# Editing a nanobody against holo-[acyl-carrier-protein] synthase

The target was holo-[acyl-carrier-protein] synthase from Bacillota: MIVGIGCDIIEIERIARAIKRESFIRRVFTAEEAAYCQRRGQQAAASFAARFAAKEAVLKALGTGLREGSLQEIAVDNDGLGKPLVQLSGHFAMLAKQLGVKNIQISLSHSRELATAYVIMEDDK

The starting nanobody, numbered sequentially rather than by an antibody scheme, was: DVQLVESGGGLVQAGGSLRLSCAASGFTVSDYLMYWGRQAPGKGREWVSGIYKGSDETAYASSVKGRFTISRDNAKNTLYLQMNNLKPEDTALYYCARVDVSRRRGTTYYWGQGTQVTVSS

Co-folded model of the target and the binder:
Amino acid sequence: MIVGIGCDIIEIERIARAIKRESFIRRVFTAEEAAYCQRRGQQAAASFAARFAAKEAVLKALGTGLREGSLQEIAVDNDGLGKPLVQLSGHFAMLAKQLGVKNIQISLSHSRELATAYVIMEDDK
Amino acid sequence: DVQLVESGGGLVQAGGSLRLSCAASGFTVSDYLMYWGRQAPGKGREWVSGIYKGSDETAYASSVKGRFTISRDNAKNTLYLQMNNLKPEDTALYYCARVDVSRRRGTTYYWGQGTQVTVSS
Repeated sequence: MIVGIGCDIIEIERIARAIKRESFIRRVFTAEEAAYCQRRGQQAAASFAARFAAKEAVLKALGTGLREGSLQEIAVDNDGLGKPLVQLSGHFAMLAKQLGVKNIQISLSHSRELATAYVIMEDDK
Repeated sequence: DVQLVESGGGLVQAGGSLRLSCAASGFTVSDYLMYWGRQAPGKGREWVSGIYKGSDETAYASSVKGRFTISRDNAKNTLYLQMNNLKPEDTALYYCARVDVSRRRGTTYYWGQGTQVTVSS
């Protein structure tokens, strides 16, 4: 069954300005996420924005704000075919487990100006 | 009523150890997800560690993993945080929390008043 859903939309330009600061990148993204996004060249800002939207969508799906957690604990990774996956750790992994979450599905998309993410969390029923 | 009272804080030199305690009343600690958090001067509250209800499974913030250990004593209804190899950046007010997690009602936190830990160089 679906345990939670979330979506978020964000202006790519806001993220483009924020990622000019290395401290923002290090606070929000894992080293692996940052490396992936930076390899996207002219689409780096859109890639960062989509991942930021994914982290916000995950928070909405969990029914919590950031509170005591770090956004690095919500990591967007890719499988061998390039499909985006969510990896939870720390605070957010504990919340997801207590809710009975067994599977997390995400979808990322962007236009020229906006990035969006959709998240569905499921148990094993 | 839910009450959480932290103790065991104090002044300690870098490299030292402290054990924090959180005495709970009004509920059984093993029935709930329990957290330790901290708040350094001029910063927001940071999650430090947690222990799952009904098990001894635990999790830690990356900044404290390998140095801090969360545990509970069900007979004393008390949560602990063993802090080893303390660093000046561990200086903070430390709080315990009961965390109520619900698919329908969301997540609710019940925090204690906190105990101060100061790590000198």

Every structure and outcome here was predicted by computation, and none was measured at the bench.

## E57D

The first mutant shortened E57 in the binder's CDR2, which formed a salt bridge with target K97. It ranked level with the starting design, which remained the template, the best design so far and the basis for the next edit. D57 still made the salt bridge, probably because the long, flexible lysine could meet a carboxylate at either distance.

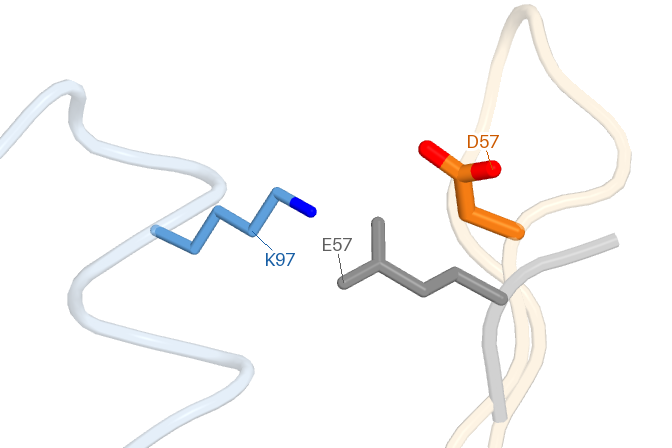
E57D beside target K97, with the old side chain in gray, the new one in orange and the target in blue. Here and below, any dashes link polar atoms that lie close in one sampled model; only those that persist from model to model count as bonds in the text.

## R103S

In CDR3, R103 lay against target V3, hydrogen-bonded to the backbone of L99 and formed a salt bridge with D123. Cutting it back to serine left the modelled interaction about as strong as before, and the template was retained. S103 kept only the V3 contact, while binder T107 gained a backbone-to-backbone hydrogen bond with target G63. Either the arginine's polar contacts were worth little, or the new bond offset their loss.

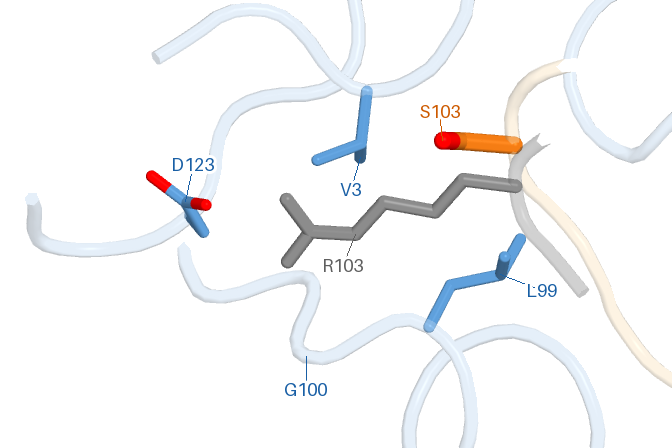
R103S with target V3, L99, G100 and D123.

## S102N

The neighbouring CDR3 residue, S102, only grazed target L99 and was changed to asparagine. The ranking hardly moved, so the edit was not carried forward. N102 was just as marginal to the interface, which suggests that the longer polar side chain found nothing useful within reach.

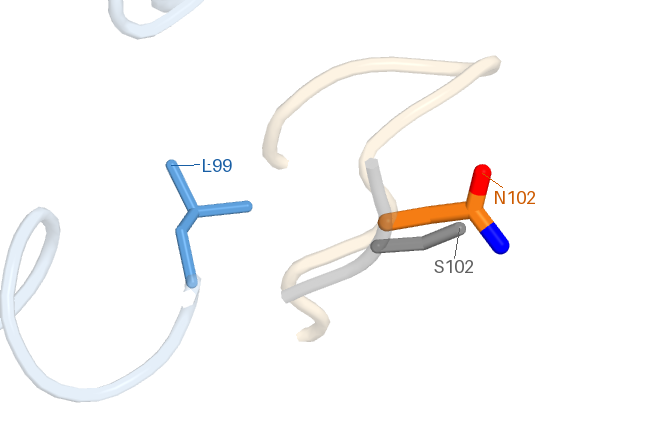
S102N near target L99.

## Y35W

Framework residue Y35, which rested against target H91 and hydrogen-bonded to it, was enlarged to tryptophan. This mutant scored on a par with the template and was set aside. W35 lost the hydrogen bond but touched both H91 and L95. Nearby, binder K53 gained a backbone hydrogen bond to target Q98, while binder Y52 lost its contact with that residue. These gains and losses may have roughly cancelled.

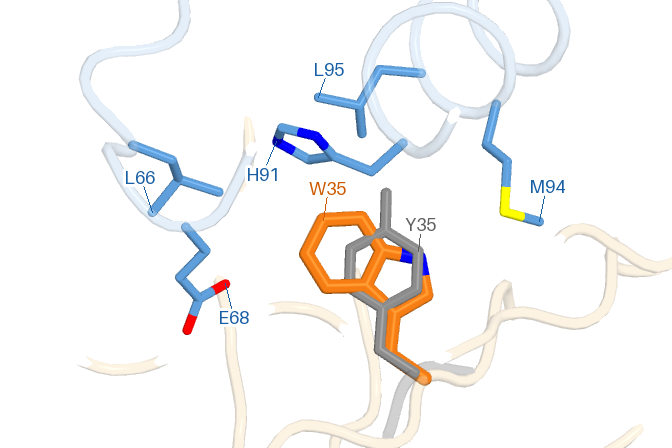
Y35W among target L66, E68, H91, M94 and L95.

## R103Y

Tyrosine was tried in place of binder R103, the CDR3 arginine that engaged target V3, D123 and the L99 backbone. The mutant underperformed in silico, and arginine stayed. Y103 lay over target V3 and G4, without the salt bridge or hydrogen bond. Serine had shed the same polar contacts at no apparent cost, and both mutants gained the backbone bond between binder T107 and target G63. The likelier problem was therefore the fit of a rigid, bulky ring.

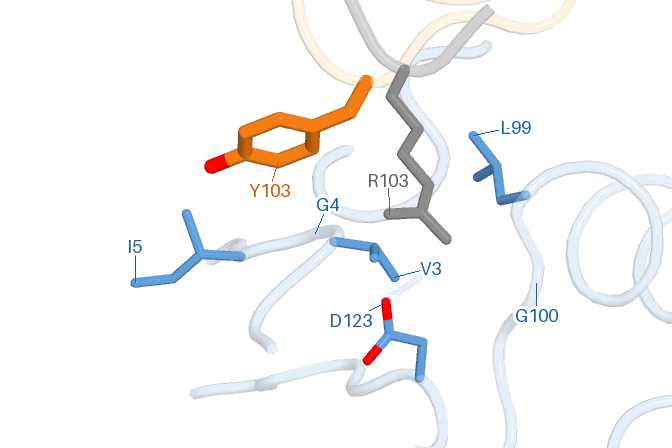
R103Y with target V3, G4, L99 and D123.

## V99F

Near the start of CDR3, binder V99 made only glancing contact with target L95. With phenylalanine there, the modelled interaction got weaker, and the edit was dropped. F99 did reach target H91 and L95, and binder V101 also gained contact with L95, but framework W111 lost its contact with target E68. The ring may have won local packing at the expense of how the rest of the nanobody sat.

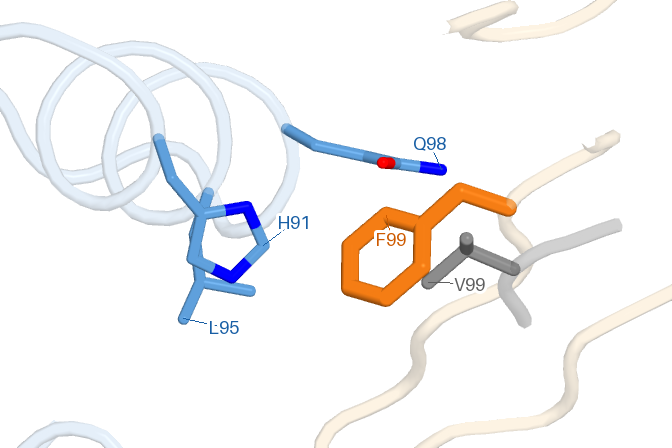
V99F facing target H91, L95 and Q98.

## V99T

The same binder valine, at the fringe of target L95, was next replaced by threonine, which has a similar shape but carries a hydroxyl. The mutant ranked better and became the template.

T99 itself still only brushed L95, and the changes lay elsewhere. Target E68 gained a contact with binder Y35 and a hydrogen bond from Y95, while losing its contact with W47. Binder Y35 gave up its hydrogen bond to target H91, and binder T107 formed the backbone bond with target G63. The benefit was probably indirect, perhaps through a resettling of the framework around E68.

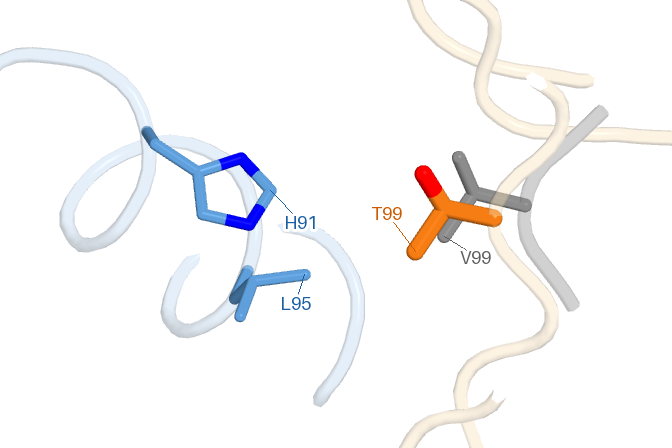
V99T facing target H91 and L95.

## G106D

G106 in CDR3 scarcely met target G63, which lies in a loop. Replacing it with aspartate was expected to enhance affinity, and the edit joined V99T in the template. D106 sat against G63; meanwhile binder Y35 gained contact with target M94, and binder T107 lost contact with target L95. No salt bridge appeared, so closer packing or a less flexible CDR3 seemed a likelier explanation than charge pairing.

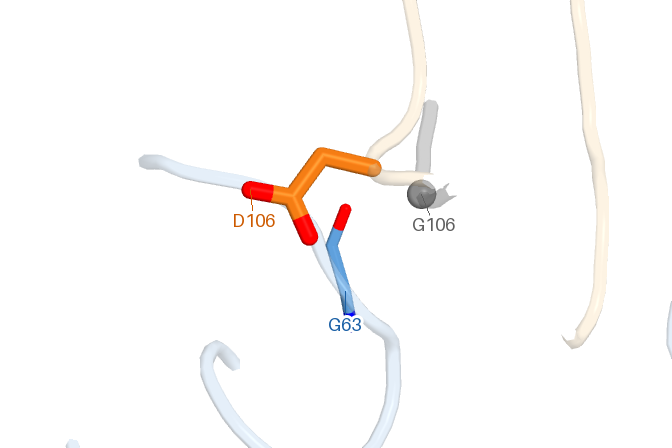
G106D next to target G63.

## Y52L

In CDR2, Y52 lay across M94, K97 and Q98 on a target helix. The leucine mutant outperformed the template in silico and replaced it. L52 touched the same residues, and its neighbours gained contacts: binder L33 with target L95, E57 with target K97, and A59 with target M94. A smaller hydrophobic side chain plausibly let this face of the nanobody settle closer to the helix while still covering the patch.

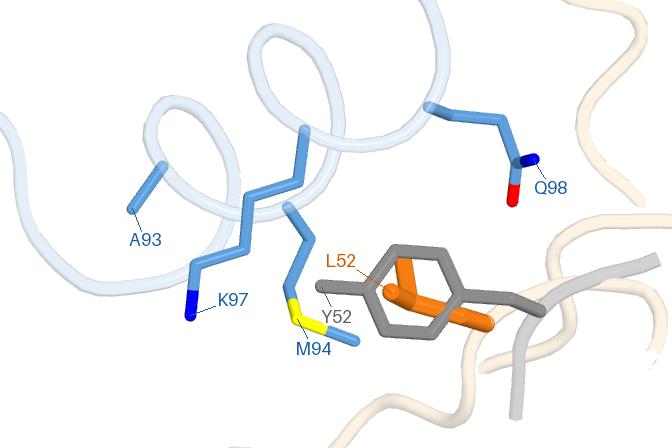
Y52L against target A93, M94, K97 and Q98.

## T107V

CDR3 residue T107 was hydrogen-bonded to target G63, backbone to backbone. Valine, which swaps its hydroxyl for a methyl group, scored below the template and was not kept. V107 preserved the bond and added contacts with target G63, T64 and L95. Along the loop, however, binder V101 lost target Q98, and binder R103 lost both target V3 and its hydrogen bond to the L99 backbone. Accommodating a nonpolar group here may have shifted the rest of CDR3.

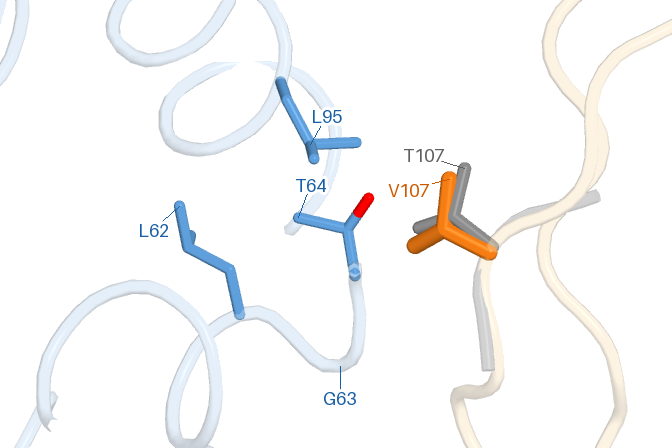
T107V with target L62, G63, T64 and L95.

## G50T

Binder G50, in CDR2, was only just within reach of target M94. Giving it a threonine side chain made no clear difference to the ranking, and the template kept glycine. T50 rested on M94, but binder L33 lost its contacts with target M94 and L95. The edit appeared to redistribute packing along the helix with little net gain.

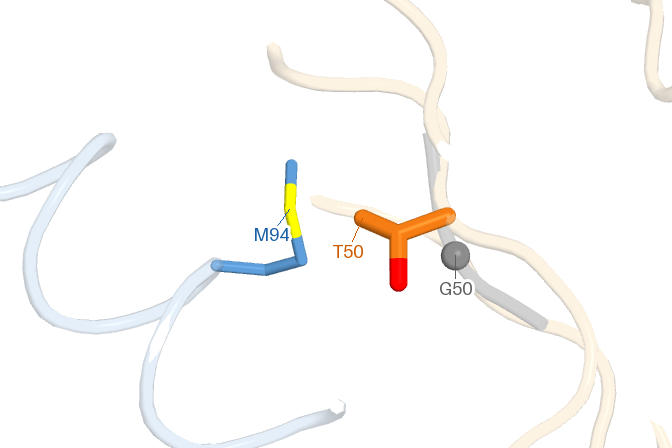
G50T beside target M94.

## S102K

Lysine was placed at CDR3 position 102, where serine still skimmed target L99. Predicted affinity was essentially unchanged, and so the template stood. K102 came into no firmer contact with L99. Elsewhere, binder T107 gained a side-chain hydrogen bond to the backbone of target G63, while binder D106 lost its contact there. Together with S102N, this suggested that the side chain at 102 contributed little.

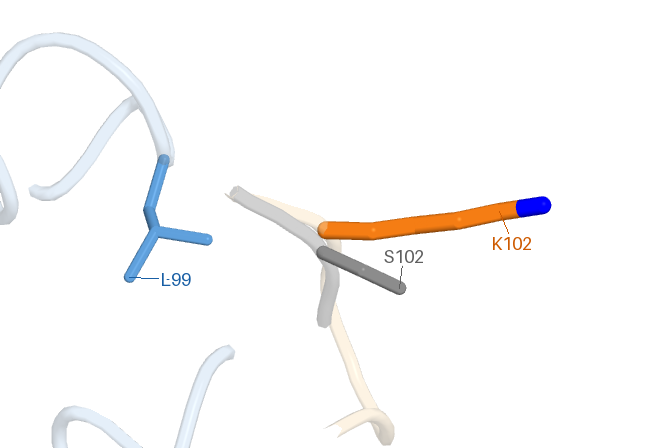
S102K near target L99.

## S30N

S30 in CDR1, which had no consistent contact with the target, was changed to asparagine. The mutant performed like the template in silico and was not adopted. N30 found no stable partner either, as might be expected of a mild polar substitution outside the interface.

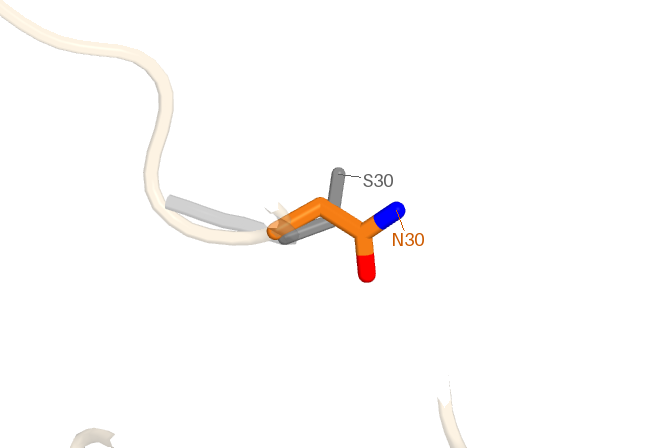
S30N, with no target residue close enough to be drawn.

## A59L

The methyl group of CDR2 residue A59 touched target M94. On extending it to leucine, the modelled interaction got stronger, and this mutant became the template. L59 spanned target M94 and K97. Binder Y35 regained M94 and W111 formed a hydrogen bond with target E68, although binder L33 lost target L95 and L52 lost M94. Leucine probably gave better cover to the nonpolar surface formed by the methionine and the lysine's aliphatic stem.

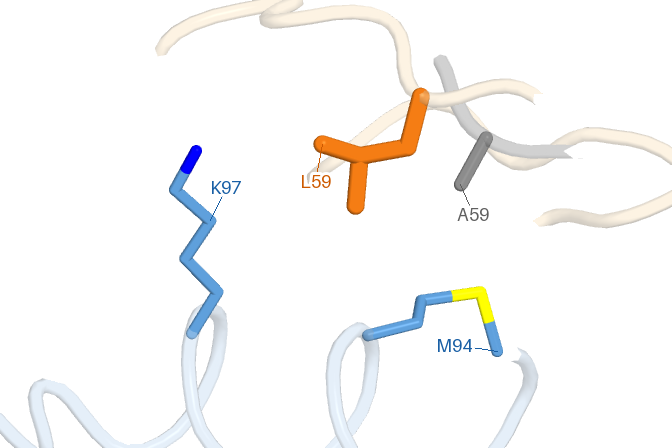
A59L against target M94 and K97.

## T107L

In this template, binder T107 held the backbone of target G63 through both its own backbone and its hydroxyl, and it also touched target T64. A change to leucine was expected to reduce affinity and was discarded. L107 kept the backbone bond and contacted target G63, T64 and L95, but had no hydroxyl to offer. As with valine, extra nonpolar contact seemed a poor substitute for a small polar residue beside this loop.

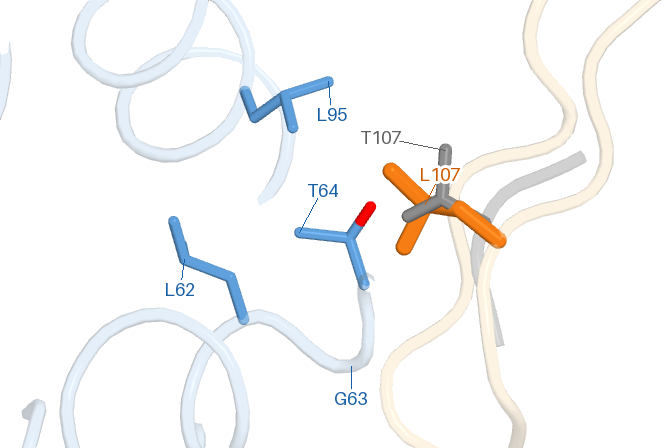
T107L with target L62, G63, T64 and L95.

## T107H

Histidine was also tried in place of binder T107, with its hydrogen bonds to target G63 and its contact with T64. The mutant ranked worse, leaving threonine in the template. H107 hydrogen-bonded to the backbone of target L62, used its own backbone to bond to R67, and touched L95 and L99. The bonds to G63 were gone, as was the contact of binder D106 with it. Polarity alone was apparently not enough, and the larger ring probably displaced this stretch of CDR3.

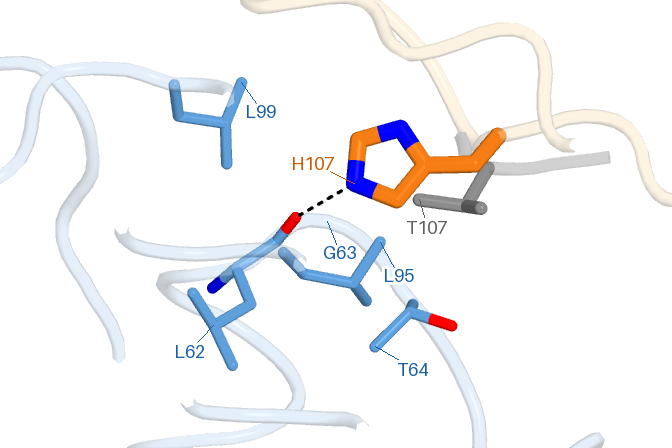
T107H among target L62, G63, T64, L95 and L99.

## L52T

CDR2 residue L52, by now resting on target K97 and Q98, was changed to the smaller, more polar threonine. This mutant scored below the template, so leucine was retained. T52 touched only K97. Binder E57 lost its salt bridge to that lysine, binder L59 exchanged K97 for target A93, and binder Y35 lost target M94. Taken with Y52L, the result suggested that a medium-sized hydrophobic side chain here best supported the surrounding contacts.

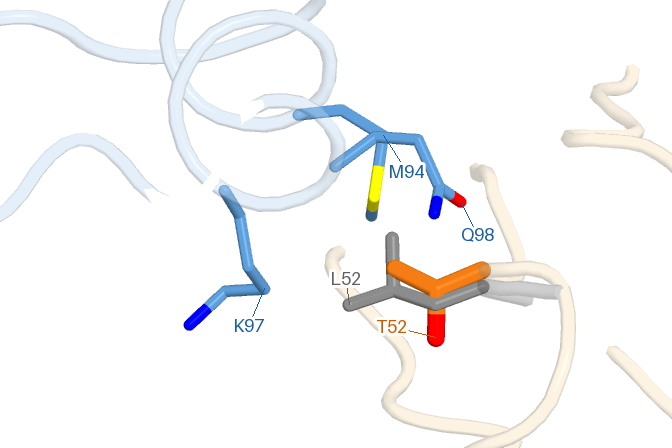
L52T with target M94, K97 and Q98.

## Y52L/A59L/V99T/G106D

The best design overall carried Y52L/A59L/V99T/G106D. It ranked far better than the starting nanobody, and its interface was predicted with confidence.

Its sequence was: DVQLVESGGGLVQAGGSLRLSCAASGFTVSDYLMYWGRQAPGKGREWVSGILKGSDETLYASSVKGRFTISRDNAKNTLYLQMNNLKPEDTALYYCARTDVSRRRDTTYYWGQGTQVTVSS

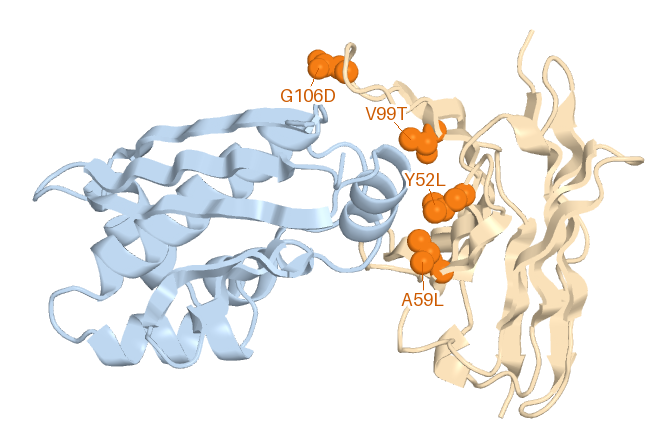
The final complex, with the target in pale blue, the binder in pale orange and the Y52L/A59L/V99T/G106D side chains as orange spheres.

## What this target wants from a binder

The predictions favored close, largely hydrophobic cover of the target helix from H91 to L99. Binder L33, Y35, W47, V101 and Y109 supplied much of it, along with leucines at 52 and 59. Leucine ranked above both tyrosine and threonine at 52, and above alanine at 59. Either acidic residue at 57 could pair with target K97.

On the target's loops, the favored design relied more on polar contacts. Target E68 was held by framework Y35, R45, Y95 and W111, although of these only Y35 was edited. Beside target G63, the predictions preferred aspartate to glycine at binder position 106, and a small hydroxyl-bearing threonine at 107. Threonine was also preferred at binder position 99, apparently for indirect reasons.

The predictions argued against aromatic bulk, as in V99F and R103Y, and against valine, leucine or histidine at 107. Each made new local contacts yet ranked worse, so added packing had to be weighed against what was lost across the interface. The edits tried at binder positions 30, 35, 50, 57 and 102 offered no predicted gain, and even the salt bridge from R103 could be given up for serine with little change.